User: How can a nanobody grip a site that combines exposed strand backbone, greasy leucines and charged lysines? The target is the G8 domain of human cell migration-inducing and hyaluronan-binding protein.

Target sequence: QPWNPGHDQDHHVHIGQGKTLLLTSSATVYSIHISEGGKLVIKDHDEPIVLRTRHILIDNGGELHAGSALCPFQGNFTIILYGRADEGIQPDPYYGLKYIGVGKGGALELHGQKKLSWTFLNK

Starting nanobody: QLQLVESGGGLVQAGGSMRLSCAASGSVSDYQVGWHRQAPGKQRELVAAIIAGFIIFDDSVKGRFTISRDNTKNTVYLQMNSLKVEDTAVYYCARAENPNTDRYYWGQGTQVTVSS

In silico complex, binder last:
């Protein structure tokens, strides 16, 4: 549970049962796993938010939300997937090395108007 | 050793508000800091915590509790609104021992009692 999300690329974020993680500003982490009813919610405000991670896995009741159908996301949210193949990281056999995976029971809910974006970085 | 001193607890009626403060003897700005609580007969549980770009909170306090900190005063706050009897517990301030561990320095605790 404890971690250094801003400056520690070795930090693994896992959010599970009964907990909500609210991303309020830009952060860099090693990986994100949202499972067992846990939630990651992106704060909607004027400052752009950039989340850098190697991968995100959402399964078993986990949810990631940016905005909702009733309250579309107004801000600017960017996910950057990073990492090189030569770093010795074992790829996920289904999703590969850099991914946003929505497994069984997971939900990814992005309700943007014009500023939500996605990218992959191969370095 | 880092010392953490909680204050602000006491008795409050359901529906009321209370603000807890946690004064640290050292920096809180680069560490996970937050509040845990322990009700009688239950294990200590995370209530809310601040880490850089993230806030973590238990779903039971979502929308009712707000965590903040003042890095110049090395103080962490927990604003508790719409209090319920179920929020009755000893509240502990915590700071991670270092940025990459799940071991904590703990305060002595402050009692919060919510009466119906």
């Amino acid at each position: 549970q404890p971690w250094n999300p801003g400056h520690d690329q070795d930090h693994h974020v896992h959010i599970g049962q009964g907990k909500t993680l609210l991303l309020t500003s830009s952060a860099t982490v090693y990986s994100i796993h949202i499972s067992e009813g846990g939630k990651l919610v992106i704060k909607d405000h004027d400052e752009p938010i950039v989340l850098r991670t190697r991968h995100i896995l959402i399964d078993n009741g986990g949810e990631l939300h940016a905005g909702s159908a009733l309250c579309p996301f107004q801000g600017n949210f960017t996910i950057i997937l990073y990492g090189r193949a030569d770093e010795g990281i074992q790829p996920d056999p289904y999703y590969g090395l850099k991914y946003i995976g929505v497994g069984k029971g997971g939900a990814l809910e992005l309700h943007g108007q014009k500023k939500l974006s996605w990218t992959f970085l191969n370095k | 050793q880092l010392q953490l001193v909680e204050s602000g607890g006491g008795l409050v009626q359901a529906g009321g508000s209370m603000r807890l403060s946690c004064a640290a003897s050292g920096s809180v700005s680069d560490y996970q800091v937050g509040w845990h609580r322990q009700a009688p007969g239950k294990q200590r549980e995370l209530v809310a915590a601040i880490i850089a770009g993230f806030i973590i909170f238990d779903d039971s306090v979502k929308g009712r509790f707000t965590i903040s900190r003042d890095n110049t005063k090395n103080t962490v706050y927990l604003q508790m609104n719409s209090l319920k009897v179920e929020d009755t517990a000893v509240y502990y301030c915590a700071r991670a021992e270092n940025p990459n561990t799940d071991r904590y320095y703990w305060g002595q605790g402050t009692q919060v009692t919510v009466s119906s």

Reply: It has to replace water with suitable partners for each kind of group. All structures and outcomes here are computed, and none is measured. Numbering is sequential along each chain and follows no antibody scheme.

In the starting model, the binder's CDR2 loop and adjoining framework run alongside a target strand. Binder Gly53, Ile55, Phe57 and Asp59 make backbone hydrogen bonds along the target stretch from Gly18 to Ser25. Binder Phe54 lies against a hydrophobic patch, while Asp58 and Asp59 form salt bridges with target Lys19 and Lys39, respectively. Each round is compared with the working design, the best sequence up to that point.

User: What does Asp58→Gln in CDR2 do?

Reply: It scores below the starting design. Asp58 rests against target Lys19 and pairs with its positive charge. Neutral glutamine cannot form that salt bridge, which may be why the variant has no reliable placement on the target. Asp58 stays.

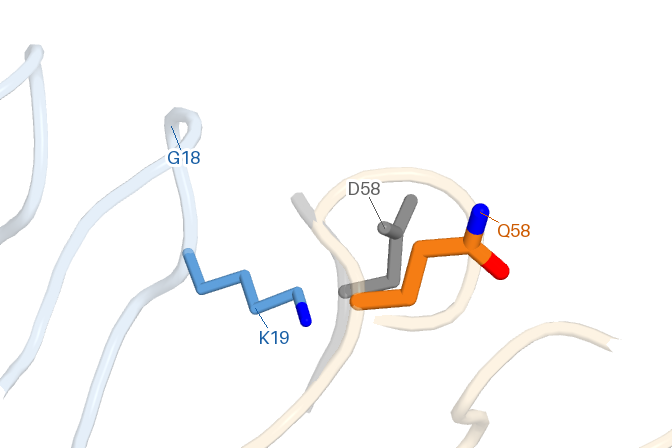
Asp58→Gln is shown near target Gly18 and Lys19, with the old side chain gray, the new one orange and target residues blue. Only one of the repeated predictions is pictured each time, with dashes for its possible hydrogen bonds; a bond that most other predictions lack is treated as absent in the text.

User: What about Phe54→Tyr together with Asp58→Tyr?

Reply: Predicted binding is reduced, and the pair is dropped. Phe54 originally contacts target Leu21, Leu23, Ala27 and Leu40, whereas the variant's pose is uncertain. A hydroxyl in that oily patch could be costly, as could losing the charge at 58, and this round cannot separate them.

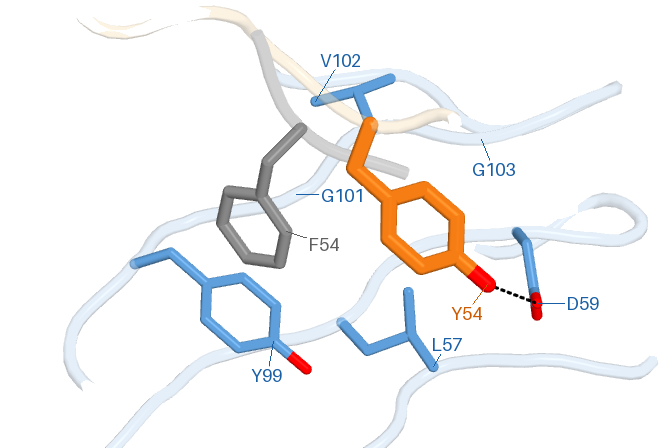
Phe54→Tyr is shown with the old binder laid onto the new pose, near target Leu57, Asp59 and Tyr99.

User: And Gly53→Tyr in CDR2 with Asp102→Ser in CDR3?

Reply: The pair ranks lower and is discarded. Gly53 hydrogen-bonds through its backbone to target Thr24 and Ser25, while Asp102 has no steady partner. The variant yields no dependable pose. A bulky ring might obstruct the close backbone approach, though either substitution could be responsible.

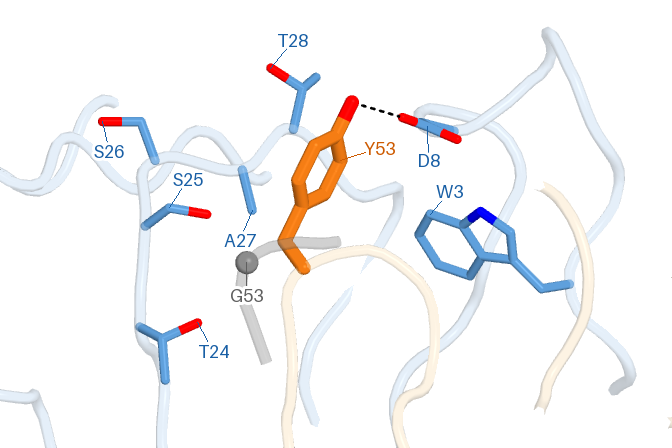
Gly53→Tyr appears beside target Trp3, Thr24 and Ser25.

User: How does Asp102→Met fare alone?

Reply: It probably ranks lower, so aspartate stays. The methionine variant cannot be placed with confidence, and since Asp102 has no consistent target contact to lose, the contacts do not explain this.

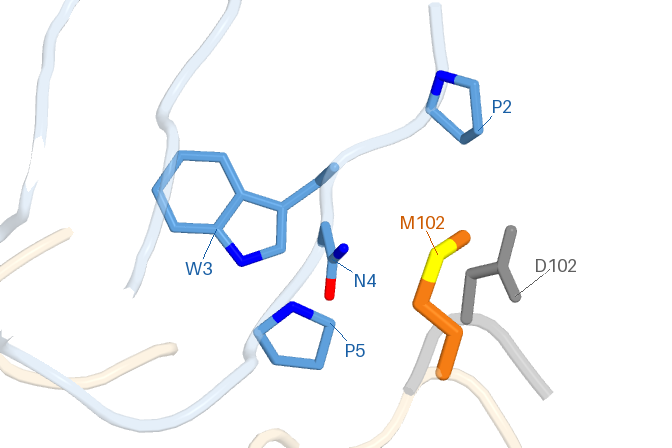
Asp102→Met is drawn with target Pro2, Trp3, Asn4 and Pro5.

User: And Asp102→Leu?

Reply: This is predicted to weaken binding and is not kept. Again, a residue without a steady target partner is replaced and the pose becomes uncertain. Aspartate may help shape CDR3 or suit a solvent-facing position, but that is an inference.

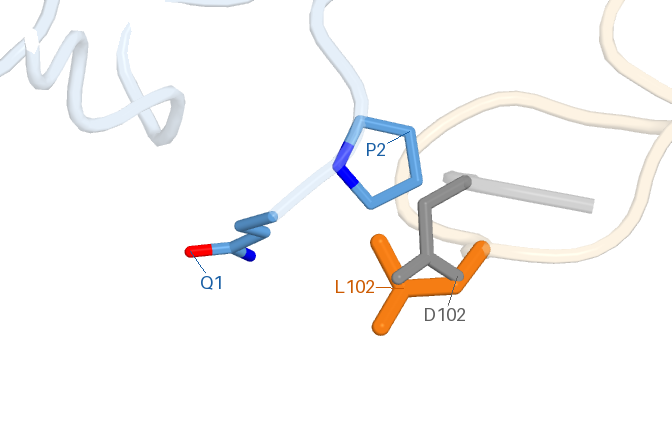
Asp102→Leu is shown with target Gln1 and Pro2.

User: What happens next door, with Arg103→Ala?

Reply: Predicted binding is improved, and Ala103 enters the working design. Neither side chain holds a steady contact with the target, so the effect appears indirect. Removing a long, positively charged side chain might alter the conformations CDR3 prefers.

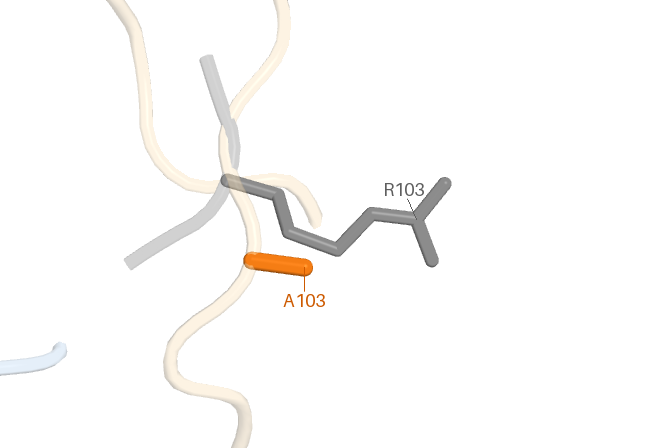
Arg103→Ala is shown with no target residue close enough to draw.

User: What comes of Asp30→Asn in CDR1 plus Asp102→Asn?

Reply: Together they score below the working design and are set aside. Position 30 trades a glancing contact with target Pro5 for one with His7, and position 102 loses the faint touch on target Pro2 that it has in the working design. Binder Gln32 and Ala52 gain contacts with target His11 and His7, respectively, but binder Asp59 loses its salt bridge to target Lys39. This round alone cannot assign the cost to either substitution.

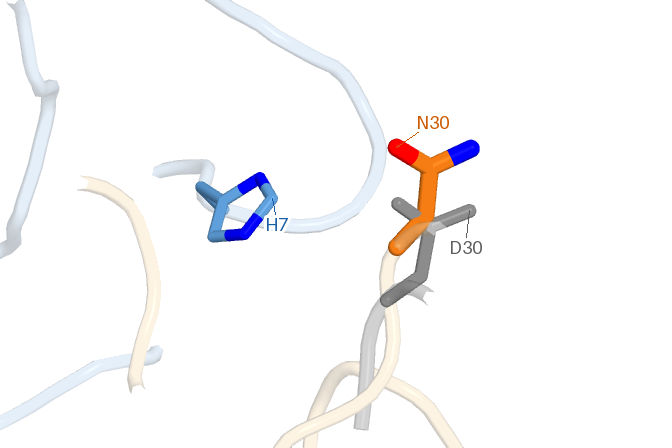
Asp30→Asn appears beside target His7.

User: How about Asn100→Thr in CDR3?

Reply: It ranks lower, so Asn100 remains. Asparagine only grazes target Asn4 and Asp10, while threonine settles against Asp10. Elsewhere, however, binder Asp59 loses its backbone bond to target Gly18, binder Leu46 leaves target Lys19, and binder Asp30 approaches the like charge of target Asp8. These costs may outweigh the closer local fit.

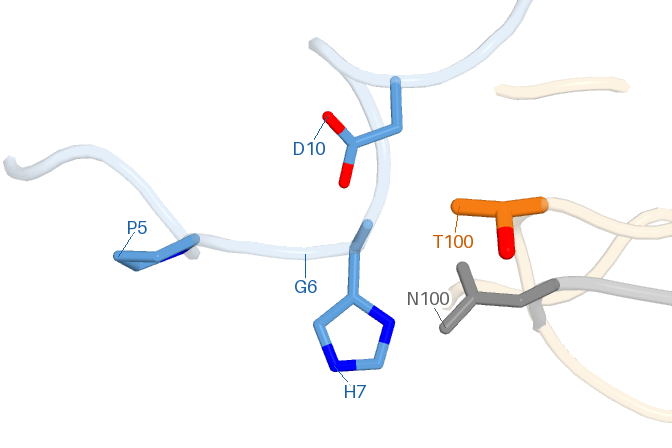
Asn100→Thr is drawn with target Pro5, Gly6, His7 and Asp10.

User: What does Asp30→Asn do by itself?

Reply: It scores slightly above the working design and is carried forward with Ala103. Where aspartate brushes target Pro5, asparagine lightly touches Pro2, Trp3, Asn4 and His11, and binder Phe54 gains contact with target Leu51. A neutral amide may sit more comfortably near a target segment carrying Asp8 and Asp10. The result also points to Asp102→Asn as the likely liability in the earlier pair.

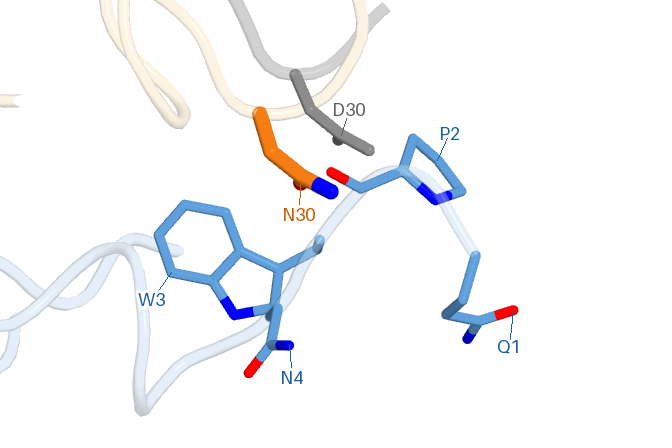
Asp30→Asn is shown near target Gln1, Pro2, Trp3 and Asn4.

User: Back in CDR2, what about Phe54→Met?

Reply: Predicted binding is reduced, and Phe54 stays. Methionine keeps target Leu21 and Leu23 but loses Ala27, Leu40 and Leu51. The neighboring binder Gly53 also loses its hydrogen bonds to target Thr24 and Ser25, although binder Asn30 gains contacts. The broad, rigid ring seems to fill the patch and steady the adjacent backbone better than a flexible chain does.

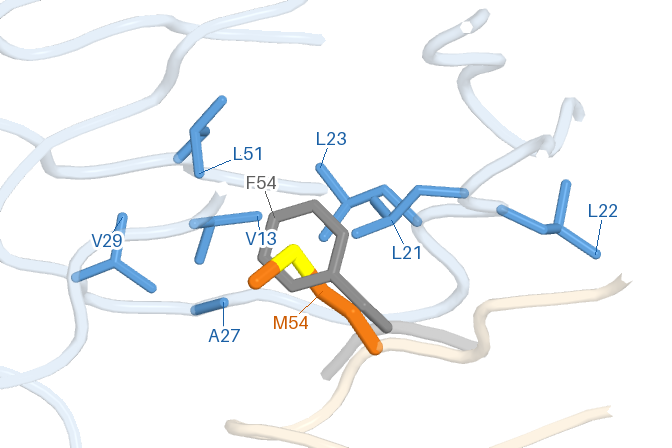
Phe54→Met appears among target Leu21, Leu23, Ala27 and Leu51.

User: And Ile56→Leu in CDR2 with Asn98→Asp in CDR3?

Reply: The combination ranks lower and is not adopted. Isoleucine contacts target Leu21, and leucine adds Ile15 and Lys19, while position 98 has no steady partner in either form. Despite other gains near the target's N-terminus, binder Asp58 stops packing against target Lys19 and the salt bridge to target Lys39 disappears. Leucine might disturb its neighbors, or the new charge might affect CDR3.

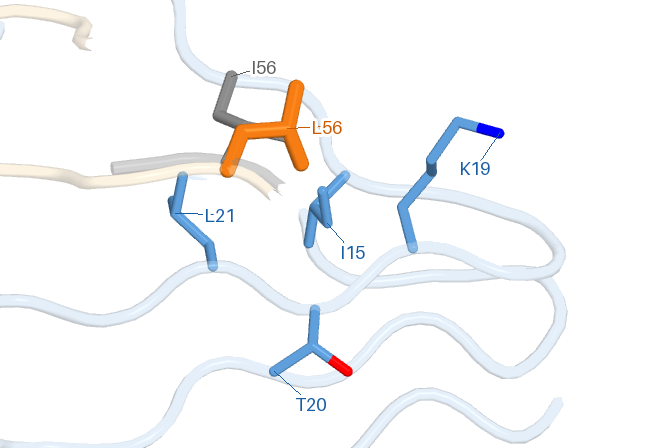
Ile56→Leu is drawn with target Ile15, Lys19, Thr20 and Leu21.

User: What does Ile56→His give?

Reply: It scores far below the working design, which keeps Ile56. Isoleucine's contact with target Leu21 gives way to an unreliable pose. A polar, flat imidazole is plausibly a poor replacement for a branched hydrocarbon against leucine.

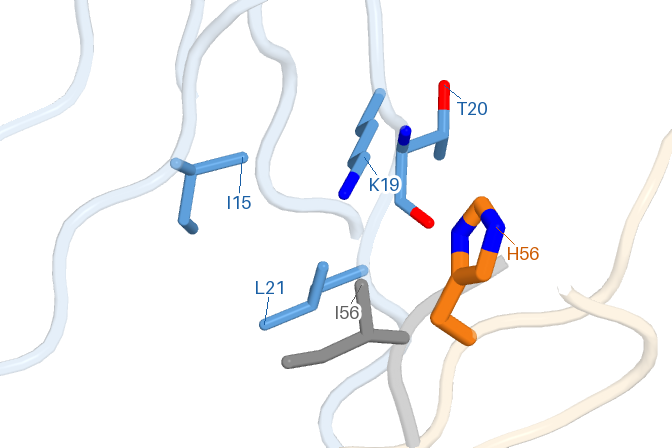
Ile56→His is shown beside target Ile15, Lys19 and Leu21.

User: How do Ala52→Pro and Ile55→Leu, both in CDR2, fare together?

Reply: They rank far higher, and both join the working design. Proline lies against target Trp3, as alanine does. Leu55 preserves the backbone bond to target Leu22 and the contact with Thr24, and now also packs against Leu22. Binder Lys62 gains a hydrogen bond to target Thr20, while binder Phe54 loses target Leu51.

Proline may stiffen the loop in a suitable shape, and leucine's branching may fit the strand's surface better. Neither is tested alone, so the credit belongs to the pair.

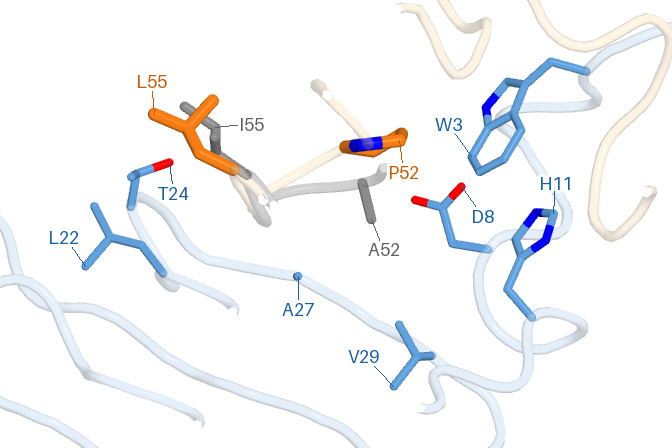
Ala52→Pro and Ile55→Leu appear with target Trp3, Leu22 and Thr24.

User: What about Phe57→Tyr, further along CDR2?

Reply: Predicted binding is essentially unchanged, so Phe57 stays. Both residues make the same backbone hydrogen bond to target Thr20, which needs no ring hydroxyl. Gains elsewhere, including binder Ile56 against target Ile15, may offset the loss of the salt bridge to target Lys39.

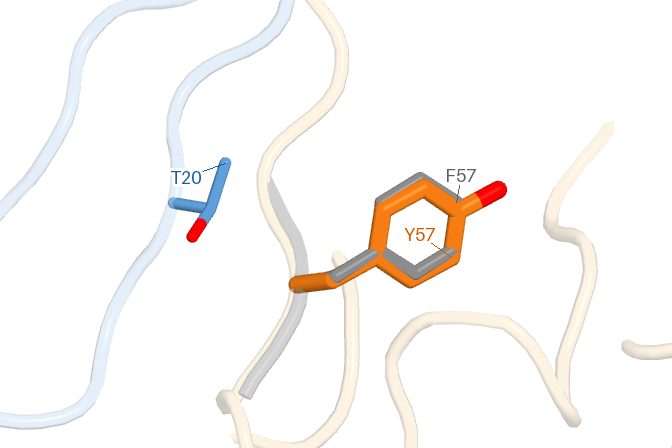
Phe57→Tyr is drawn next to target Thr20.

User: And Pro99→Leu in CDR3?

Reply: It scores about level with the working design and is not carried forward. Proline lies against target Pro2, Trp3 and His11, whereas leucine meets Gly6. Binder Gln32 picks up target Trp3 and Pro5 as binder Pro52 loses Trp3. This end of the target appears to accept alternative arrangements.

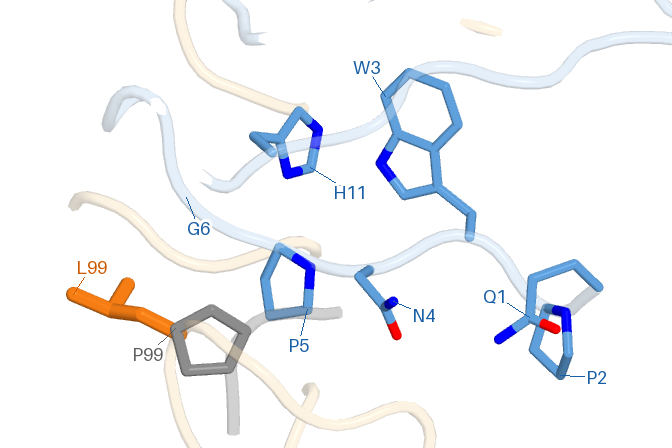
Pro99→Leu is shown with target Pro2, Trp3, Gly6 and His11.

User: What does Tyr31→Val in CDR1 do?

Reply: The rank is about the same, and Tyr31 remains. Tyrosine rests on target Pro2, while the smaller valine finds no steady partner. Binder Pro99 gains a backbone hydrogen bond to target His11, and binder Pro52 loses target Trp3. The tyrosine contact seems dispensable.

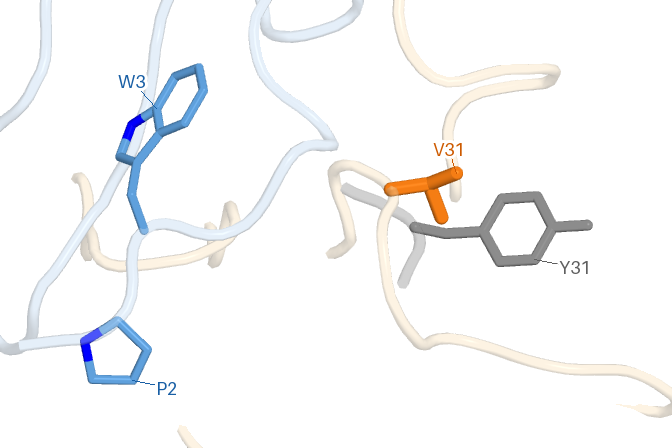
Tyr31→Val appears near target Pro2 and Trp3.

User: How does Phe54→Gln fare?

Reply: It is predicted to weaken binding greatly and is rejected. In the working design, Phe54 contacts target Leu21, Leu22, Leu23, Ala27 and Leu40, but with glutamine no trustworthy pose emerges. An amide would likely give up water there without finding good hydrogen-bond partners among those side chains.

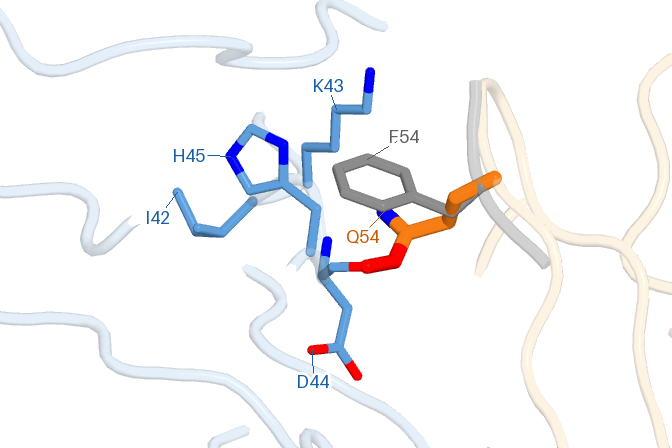
Phe54→Gln is shown with the old binder laid onto the new pose, near target Ile42, Lys43, Asp44 and His45.

User: And Ile56→Trp?

Reply: It ranks far lower, so Ile56 stays. Isoleucine fits against target Leu21, while the tryptophan variant has no dependable placement. Taken with histidine, this suggests that shape matters here as well as hydrophobicity, and that rings fit poorly beside the paired strands.

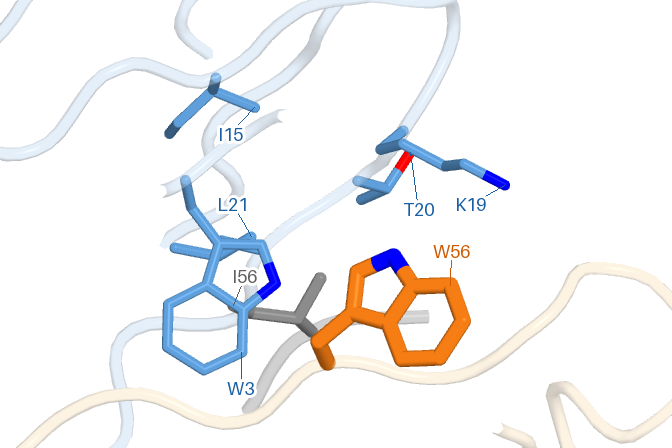
Ile56→Trp is drawn with target Trp3, Ile15, Lys19 and Leu21.

User: Which design comes out best overall, and what does this target want from a binder?

Reply: The best carries Asp30→Asn, Ala52→Pro, Ile55→Leu and Arg103→Ala. It scores far above the start, and its interface is predicted with confidence.

Final nanobody: QLQLVESGGGLVQAGGSMRLSCAASGSVSNYQVGWHRQAPGKQRELVAAIIPGFLIFDDSVKGRFTISRDNTKNTVYLQMNSLKVEDTAVYYCARAENPNTDAYYWGQGTQVTVSS

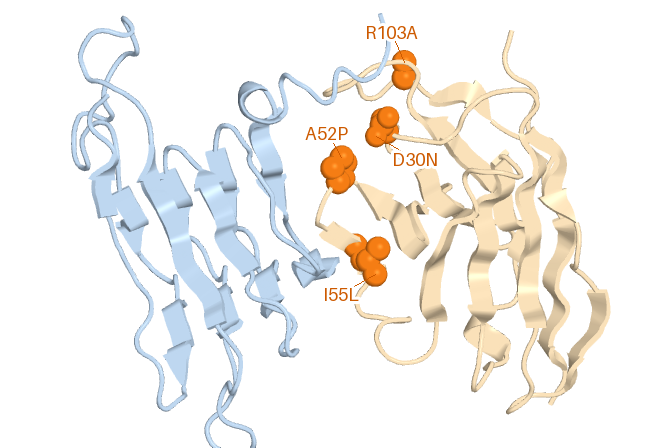
The whole final complex is shown with the target pale blue, the binder pale orange and the side chains that differ from the start as orange spheres.

The predictions favor a binder that pairs its backbone with the target from Gly18 to Ser25, using binder positions 53, 55, 57 and 59. Along that segment they favor phenylalanine at 54 for the leucine-rich patch, compact aliphatic isoleucine at 56 against target Leu21, and Pro52 with Leu55 as a pair. Glycine is the safer choice at 53, though its only replacement comes with another substitution. Acidic side chains at 58 and 59 complement target Lys19 and Lys39, with direct support from a single substitution at 58.

Outside that segment, the predictions favor alanine over arginine at 103, Asn100 over threonine, Asp102 despite its scant contact and, slightly, Asn30. Binder positions 31, 57 and 99 tolerate the replacements tried. The changes to avoid are a polar or flexible side chain at 54, a ring at 56, and loss of the aspartate at 58 or 102.